This site on a putative pterin-4-alpha-carbinolamine dehydratase from Bacillales offers little hydrophobic surface. Glutamates, amides and basic side chains surround a few nonpolar residues, so a binder must compensate for the water it strips from polar groups.

Target sequence: MHRRLTEEEVQVGLNRTEGWALEENGKWIARKYRFASFMDGIGFVDEVARIAEELNHHPMISIDYRLVTLRLTSWNAGGLTELDFTSARRYDEAYAGFRK

Starting nanobody (VHH): EVQLVESGGGLVQPGGSLRLSCAASGFTFSKYAMSWVRQAPGKGLEWVAVISSSEKVIWYVDSVKGRFTISRDNAKKSLYLQMNSLRAEDTAVYYCARRDLYFTNPDGRPKFVRGQGTLVTVSS

Backbone model:
């Protein structure tokens, strides 16, 4: 069970990434990922799904053609936890294999 | 205009120490978490340490834990990195950095600001 992070802990967690940002409610983080093709985006989503199953922690996934948006929160904590940041880092690592 | 100016880099032997400084201007320094990031020759950016606006929450990348200490002086608008027990793999250009927490660009990317950097070379 992961505890809800404080606002300052979230500040610090977000500073480690360039692409993730806090949503206005302070409870969700999101990142947009761009791809050269729709099928590259689908391939990324497949890898995201694999990671989410491994972590037992699942993002909201939105696909707009070649743009994939991931959003993370921890429902049981009512906000962000360290697991959200662990997940974000795993998804960024997965994206590196699809970057051009 | 936001400006971040790093200083304190140099040539040092393995095991040595350096203290980096960053002077900030053009924004309310005490409102932002601040970071040190580094770029080794031919490599991408690596986040080294982060300190929250109130100084109470700090993160280090594992490779520098116990050797590096990040600190800040909000009254002087300054960020510091004390680097001890330096190793060859610490050789890099070190940047002072600030980023916004929220999406501020129309395309949904948060702003990221850094200075021009200060070179640290750890060599025998």
């Amino acid at each position: 069970m992961h505890r809800r992070l404080t606002e300052e802990e979230v500040q610090v967690g977000l500073n480690r990434t360039e692409g993730w940002a806090l949503e206005e409610n302070g409870k969700w983080i999101a990142r947009k990922y761009r791809f050269a093709s729709f099928m590259d985006g689908i391939g990324f989503v497949d890898e995201v799904a694999r990671i989410a199953e491994e972590l037992n922690h699942h993002p909201m996934i939105s696909i707009d053609y070649r743009l994939v948006t991931l959003r993370l929160t921890s429902w049981n904590a009512g906000g962000l936890t360290e697991l959200d940041f662990t997940s974000a880092r795993r998804y960024d690592e997965a994206y590196a294999g699809f970057r051009k | 205009e936001v400006q971040l100016v790093e200083s304190g880099g140099g040539l040092v032997q393995p095991g040595g120490s350096l203290r980096l400084s960053c002077a900030a201007s053009g924004f309310t320094f005490s409102k932002y978490a601040m970071s040190w990031v580094r770029q080794a020759p031919g490599k991408g950016l690596e986040w080294v340490a982060v300190i929250s606006s109130s100084e109470k929450v700090i993160w280090y990348v594992d490779s520098v834990k116990g050797r590096f200490t990040i600190s800040r002086d909000n009254a002087k608008k300054s960020l510091y990195l004390q680097m001890n027990s330096l190793r060859a793999e610490d050789t890099a250009v070190y940047y002072c950095a600030r980023r916004d927490l929220y999406f501020t660009n129309p395309d949904g990317r948060p702003k990221f600001v850094r200075g021009q950097g200060t070179l640290v070379t750890v060599s025998s």

All structures and effects on binding are computed, not measured. Numbering is sequential along each chain, not by an antibody scheme. Each step makes substitutions in the parent, the best binder so far, and is compared with it.

Step 1. Binder Ser35 hydrogen-bonds to target Asn15, Trp59 rests on target Arg16, and Arg99 bonds to the target backbone at Leu14, Thr17 and Trp20. What consequence does Ser35→Asp/Trp59→Leu/Arg99→Ser have for binding?

Result: Predicted binding becomes far weaker, and no reliable pose emerges. Lost hydrogen bonds may contribute, but the three substitutions cannot be separated.

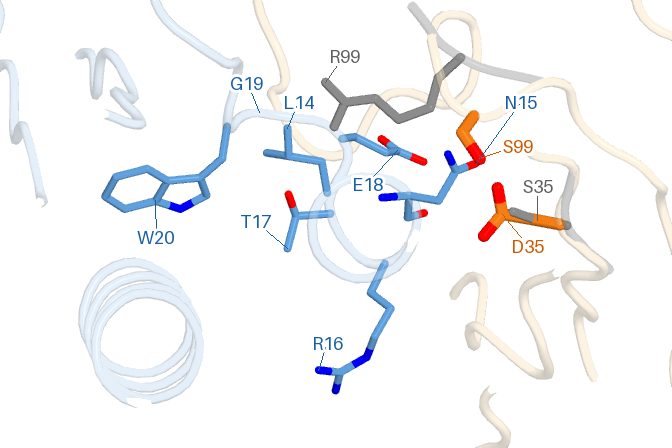
Arg99→Ser/Ser35→Asp overlaid on the parent's pose near target residues Leu14 to Trp20, with old side chains gray, new ones orange and target residues blue. These views use one predicted model apiece and draw its polar contacts as dashes; only those that persist from model to model count as bonds in the text.

Step 2. Binder Pro110, in CDR3, lies against target Gly19 and Ala21. Is Pro110→Glu enhancing, neutral or detrimental for affinity?

Result: Roughly neutral in the prediction, so the parent stays. The glutamate touches target Glu18 despite their like charges, suggesting a tolerant position.

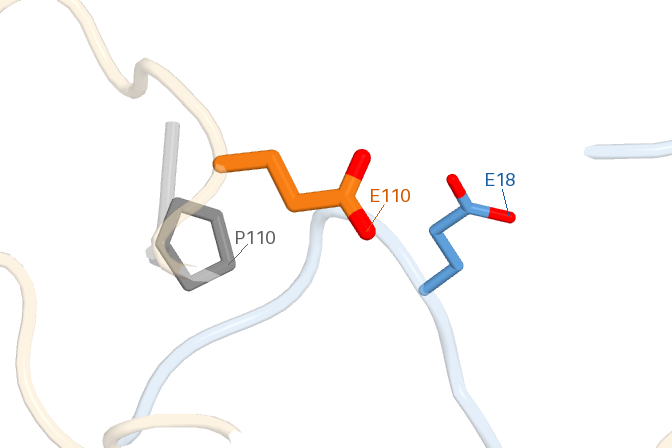
Pro110→Glu beside target Glu18, with the parent overlaid on the new pose.

Step 3. Binder Val50, in CDR2, sits against target Val12 and Asn15. Does Val50→Gln enhance binding?

Result: No, modelled binding falls sharply, leaving no dependable pose. A longer, polar side chain probably fits poorly against the target helix.

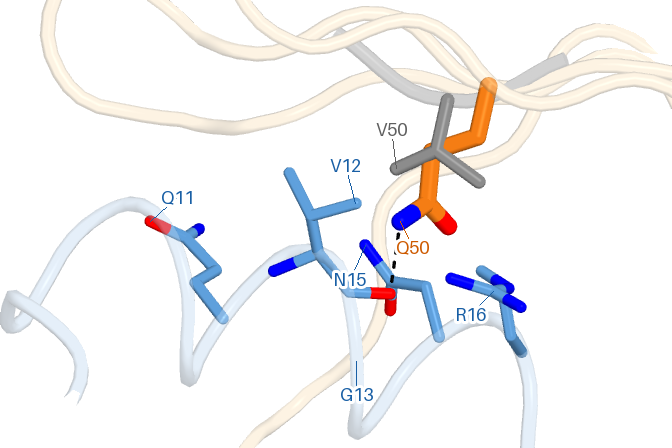
Val50→Gln near target Val12 and Asn15.

Step 4. Binder Ala33 touches target Gln11, Ser54 hydrogen-bonds to target Glu8, and Val57 contacts target Glu8, Glu9 and Val12. Is Ala33→Gln/Ser54→Arg/Val57→Asn a good or bad idea for binding?

Result: A bad idea; predicted binding drops steeply and the binder's placement is uncertain. Crowding along the helix is one possible cause.

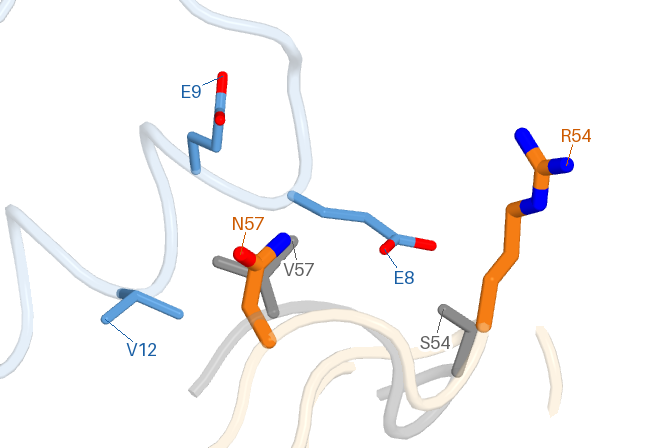
Val57→Asn/Ser54→Arg near target Glu8, Glu9 and Val12.

Step 5. Binder Val57 and Trp59 lie along the target helix, while Pro110 meets target Gly19 and Ala21. What is the impact of Val57→Arg/Trp59→Ile/Pro110→His on binding strength?

Result: Computed strength decreases greatly, with no convincing pose. Three packing residues change shape together, so none can take the blame alone.

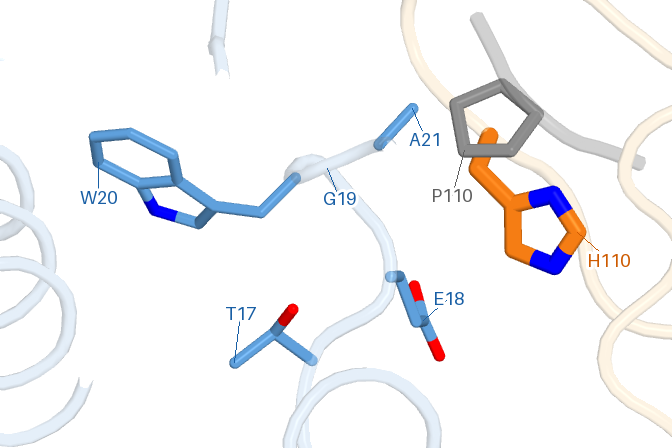
Pro110→His overlaid on the parent's pose near target residues Thr17 to Ala21.

Step 6. Binder Leu101, in CDR3, touches target Gln11 and Leu14 and shares a backbone hydrogen bond with target Leu22. What does Leu101→Ile do to binding?

Result: Predicted binding is essentially unchanged, and leucine stays. Isoleucine loses the Gln11 contact but keeps the Leu14 packing and the backbone bond, which may matter more.

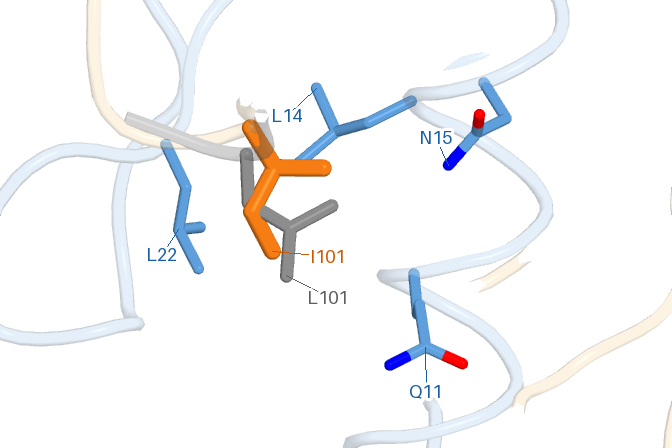
Leu101→Ile among target Gln11, Leu14 and Leu22.

Step 7. Binder Ser53, in CDR2, hydrogen-bonds through its backbone to target Gln11. Would you class Ser53→Phe as enhancing, neutral or detrimental?

Result: About neutral for modelled affinity, so serine stays. The ring rests on target Glu8 and Gln11, and the backbone of binder Ala33 now bonds to Gln11, while binder Phe103 loses its packing. Gains and losses may cancel.

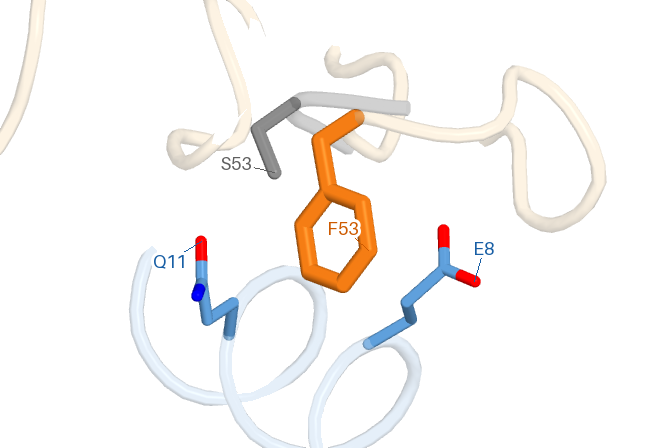
Ser53→Phe beside target Glu8 and Gln11.

Step 8. Binder Lys56 grazes target Glu8, Arg99 bonds to the target backbone, and Phe103 covers target Ala21 and Ala30. Does Lys56→Tyr/Arg99→Val/Phe103→Trp improve binding?

Result: No, expected binding is greatly reduced, and no pose is trustworthy. Valine cannot reproduce arginine's hydrogen bonds, though the other substitutions may also hurt.

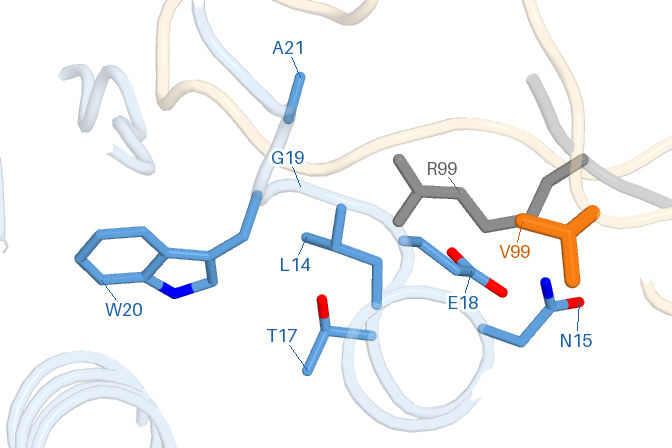
Arg99→Val overlaid on the parent's pose near target Leu14, Thr17 and Trp20.

Step 9. Binder Ser35 bonds to target Asn15, Leu101 lies against target Gln11 and Leu14, and Phe112 has no consistent partner. Ser35→Tyr/Leu101→Trp/Phe112→Arg: good idea or bad?

Result: Bad; predicted binding drops. Trp101 keeps leucine's contacts and Arg112 gains a salt bridge to target Glu18, but Tyr35 touches Asn15 without a hydrogen bond. That loss, or the added bulk, may outweigh the bridge.

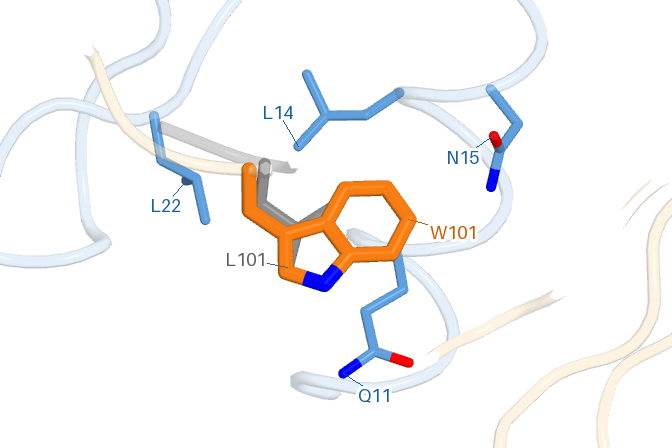
Leu101→Trp among target Gln11, Leu14, Asn15 and Leu22.

Step 10. Binder Arg99, in CDR3, touches target Leu14 and Asn15 and bonds to the target backbone at Leu14, Thr17 and Trp20. How does Arg99→Lys affect binding strength?

Result: Predicted strength increases, and this variant becomes the parent. Lysine keeps those backbone bonds, adds a hydrogen bond to target Thr17 and lies against target Glu18. Its compact ammonium group probably fits better among the carbonyl oxygens where the helix ends.

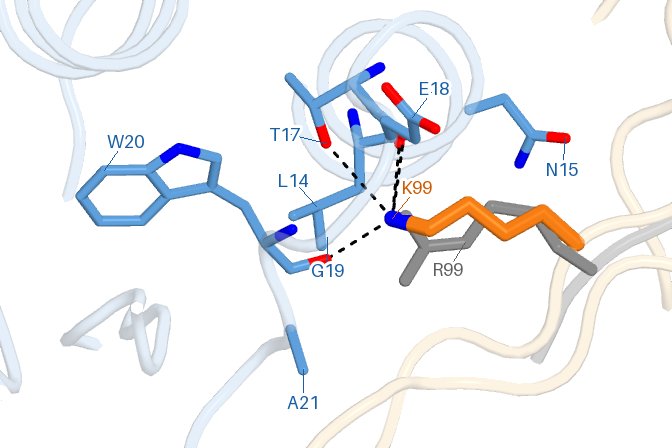
Arg99→Lys among target Leu14, Thr17, Glu18 and Trp20.

Step 11. Binder Phe112, in CDR3, makes no substantial target contact. What consequence does Phe112→Thr have for binding?

Result: Little or none is predicted, and the parent stays. Threonine only brushes target Glu18, consistent with a peripheral position.

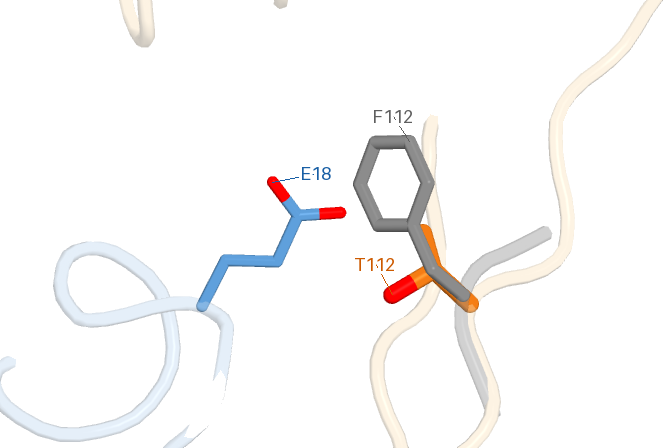
Phe112→Thr near target Glu18.

Step 12. Binder Val57, in CDR2, nestles against target Glu8, Glu9 and Val12. Is Val57→His enhancing, neutral or detrimental?

Result: Detrimental to computed affinity. Histidine keeps only the Glu9 contact, and binder Ser53 loses its backbone bond to target Gln11. A small, branched hydrophobic group seems to match this helix face better.

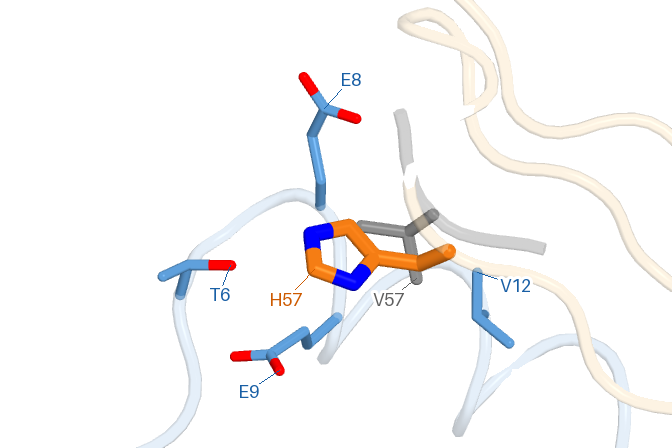
Val57→His near target Glu8, Glu9 and Val12.

Step 13. Binder Ile51 grazes target Val12, Lys99 bonds to the target backbone, and Arg109 forms a salt bridge with target Glu18. Does Ile51→Phe/Lys99→Ser/Arg109→Tyr enhance binding?

Result: No, predicted binding is far weaker, without a credible pose. Serine is probably too short to replace lysine, but the salt bridge is removed too, so the cause is not isolated.

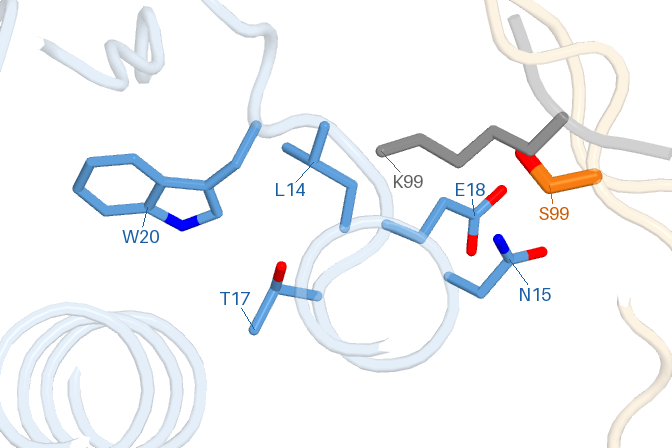
Lys99→Ser near target Leu14, Thr17, Glu18 and Trp20.

Step 14. Binder Ser54, in CDR2, hydrogen-bonds to target Glu8 through both backbone and side chain. Is Ser54→Lys a good or bad idea?

Result: A good idea; modelled affinity rises, and Lys54 joins Lys99 in the parent. It keeps the backbone bond and lies against Glu8, while binder Lys56 gains packing and a backbone bond there. Extra positive charge may help settle the loop around this glutamate, although no salt bridge appears.

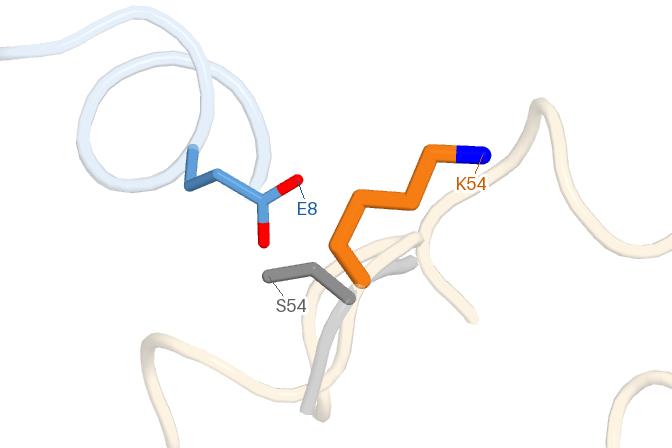
Ser54→Lys beside target Glu8.

Step 15. Binder Ser53 hydrogen-bonds to target Glu8 and Gln11, Glu55 skims target Glu8, and Phe103 covers target Ala21 and Ala30. What impact does Ser53→Tyr/Glu55→Lys/Phe103→Val have on binding strength?

Result: Predicted strength decreases. Tyr53 trades hydrogen bonds for packing, while Lys55 and Val103 hardly reach the target. The lost bonds may matter, but phenylalanine at 53 is tolerated in an earlier parent, so the explanation is uncertain.

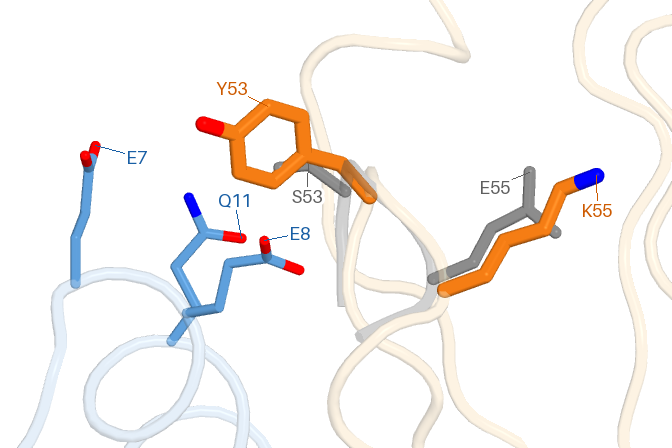
Ser53→Tyr/Glu55→Lys near target Glu7, Glu8 and Gln11.

Step 16. Binder Lys56 touches target Glu8 and makes a backbone bond to it, Phe103 contacts target Ala21 and Ala30, and Phe112 grazes target Glu18. What does Lys56→Ser/Phe103→Ala/Phe112→Thr do to binding?

Result: Computed binding becomes stronger, and all three substitutions carry forward. Ser56 adds a side-chain hydrogen bond to Glu8, Ala103 scarcely meets Ala21, and Thr112 has no lasting contact. The new bond is a plausible contributor, but the gain belongs to the set.

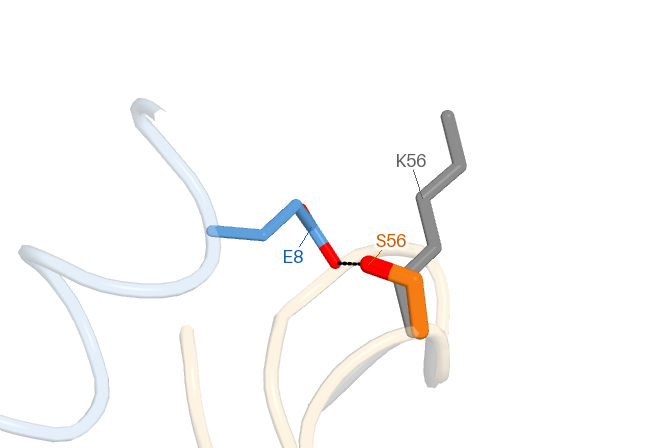
Lys56→Ser beside target Glu8.

Step 17. Binder Ala33, in CDR1, sits against target Gln11. Is Ala33→Gln enhancing, neutral or detrimental?

Result: Detrimental, by prediction. Glutamine still touches Gln11, but binder Lys99 loses its bonds to the target backbone at Leu14 and Glu18. The larger side chain may nudge the binder out of register.

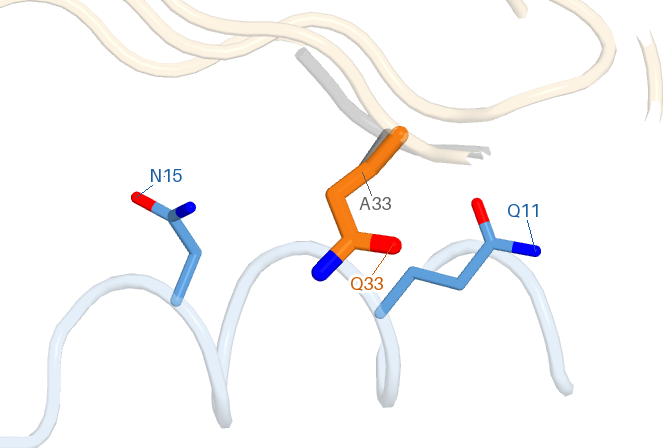
Ala33→Gln near target Gln11 and Asn15.

Step 18. Binder Ser52 hydrogen-bonds to target Glu8, Trp59 rests on target Arg16, and Lys99 bonds to the backbone where the target helix ends. Does Ser52→Tyr/Trp59→Ala/Lys99→Leu strengthen binding?

Result: No, expected binding is much poorer, and the pose is unresolved. Leucine's side chain cannot donate hydrogen bonds, alanine offers little surface and tyrosine may crowd Glu8; any of these could contribute.

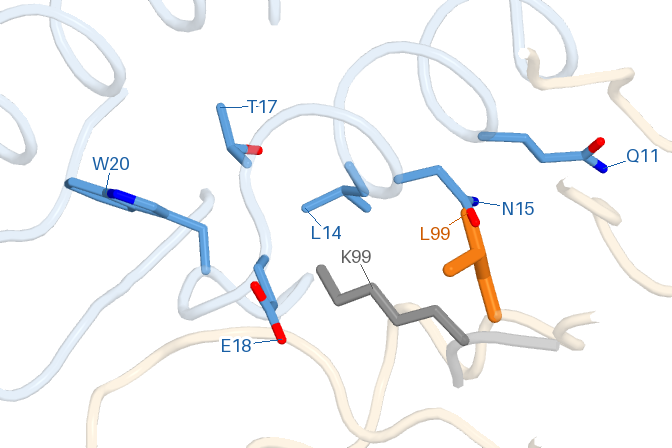
Lys99→Leu overlaid on the parent's pose near target Leu14, Thr17, Glu18 and Trp20.

Step 19. Binder Val50 contacts target Val12 and Asn15. Val50→Tyr: good idea or bad?

Result: Bad; predicted binding drops sharply, with no reliable placement. As with glutamine here, the side chain is probably too large for the space.

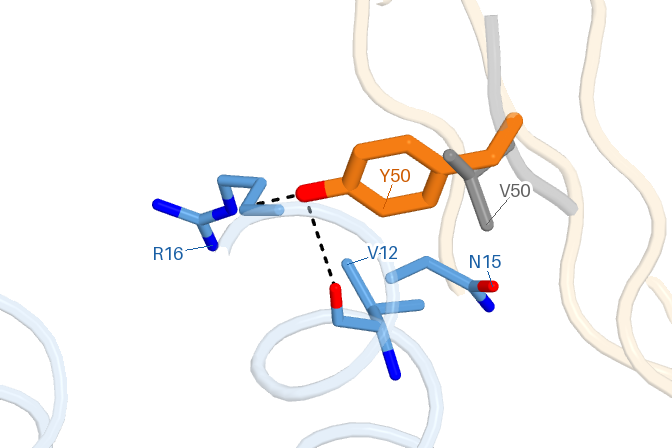
Val50→Tyr near target Val12, Asn15 and Arg16.

The best design overall comes from step 16 and carries Ser54→Lys/Lys56→Ser/Arg99→Lys/Phe103→Ala/Phe112→Thr. It is predicted to bind far better than the start, and its interface is modelled with confidence.

Final sequence: EVQLVESGGGLVQPGGSLRLSCAASGFTFSKYAMSWVRQAPGKGLEWVAVISSKESVIWYVDSVKGRFTISRDNAKKSLYLQMNSLRAEDTAVYYCARKDLYATNPDGRPKTVRGQGTLVTVSS

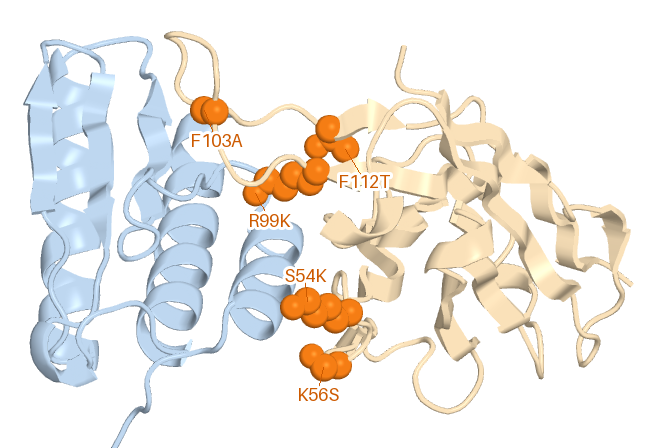
The final complex, with the target pale blue, the binder pale orange and side chains that differ from the start as orange spheres.

The predictions favor a binder with two polar anchors. One is position 99, which donates hydrogen bonds to the target backbone at Leu14, Thr17, Glu18 and Trp20. Lysine outranks arginine, and every variant with an uncharged residue there fares far worse, though always alongside other substitutions. The other anchor is CDR2, which surrounds target Glu8 with serine hydroxyls at 52, 53 and 56 and backbone bonds from 54 to 56. Lysine is preferred to serine at 54.

Between the anchors, the predictions favor small side chains: binder Ala33 against target Gln11, and binder Val50 and Val57 against target Val12. The best design also keeps Ser35 bonded to target Asn15, Trp59 on target Arg16, and Leu101 and Tyr102 beside target Leu22, with isoleucine serving about equally at 101. Binder positions 110 and 112 appear forgiving, and 103 needs no aromatic ring. Avoid larger side chains at 33, 50 and 57, and be wary of trading the anchors' hydrogen bonds for bulk.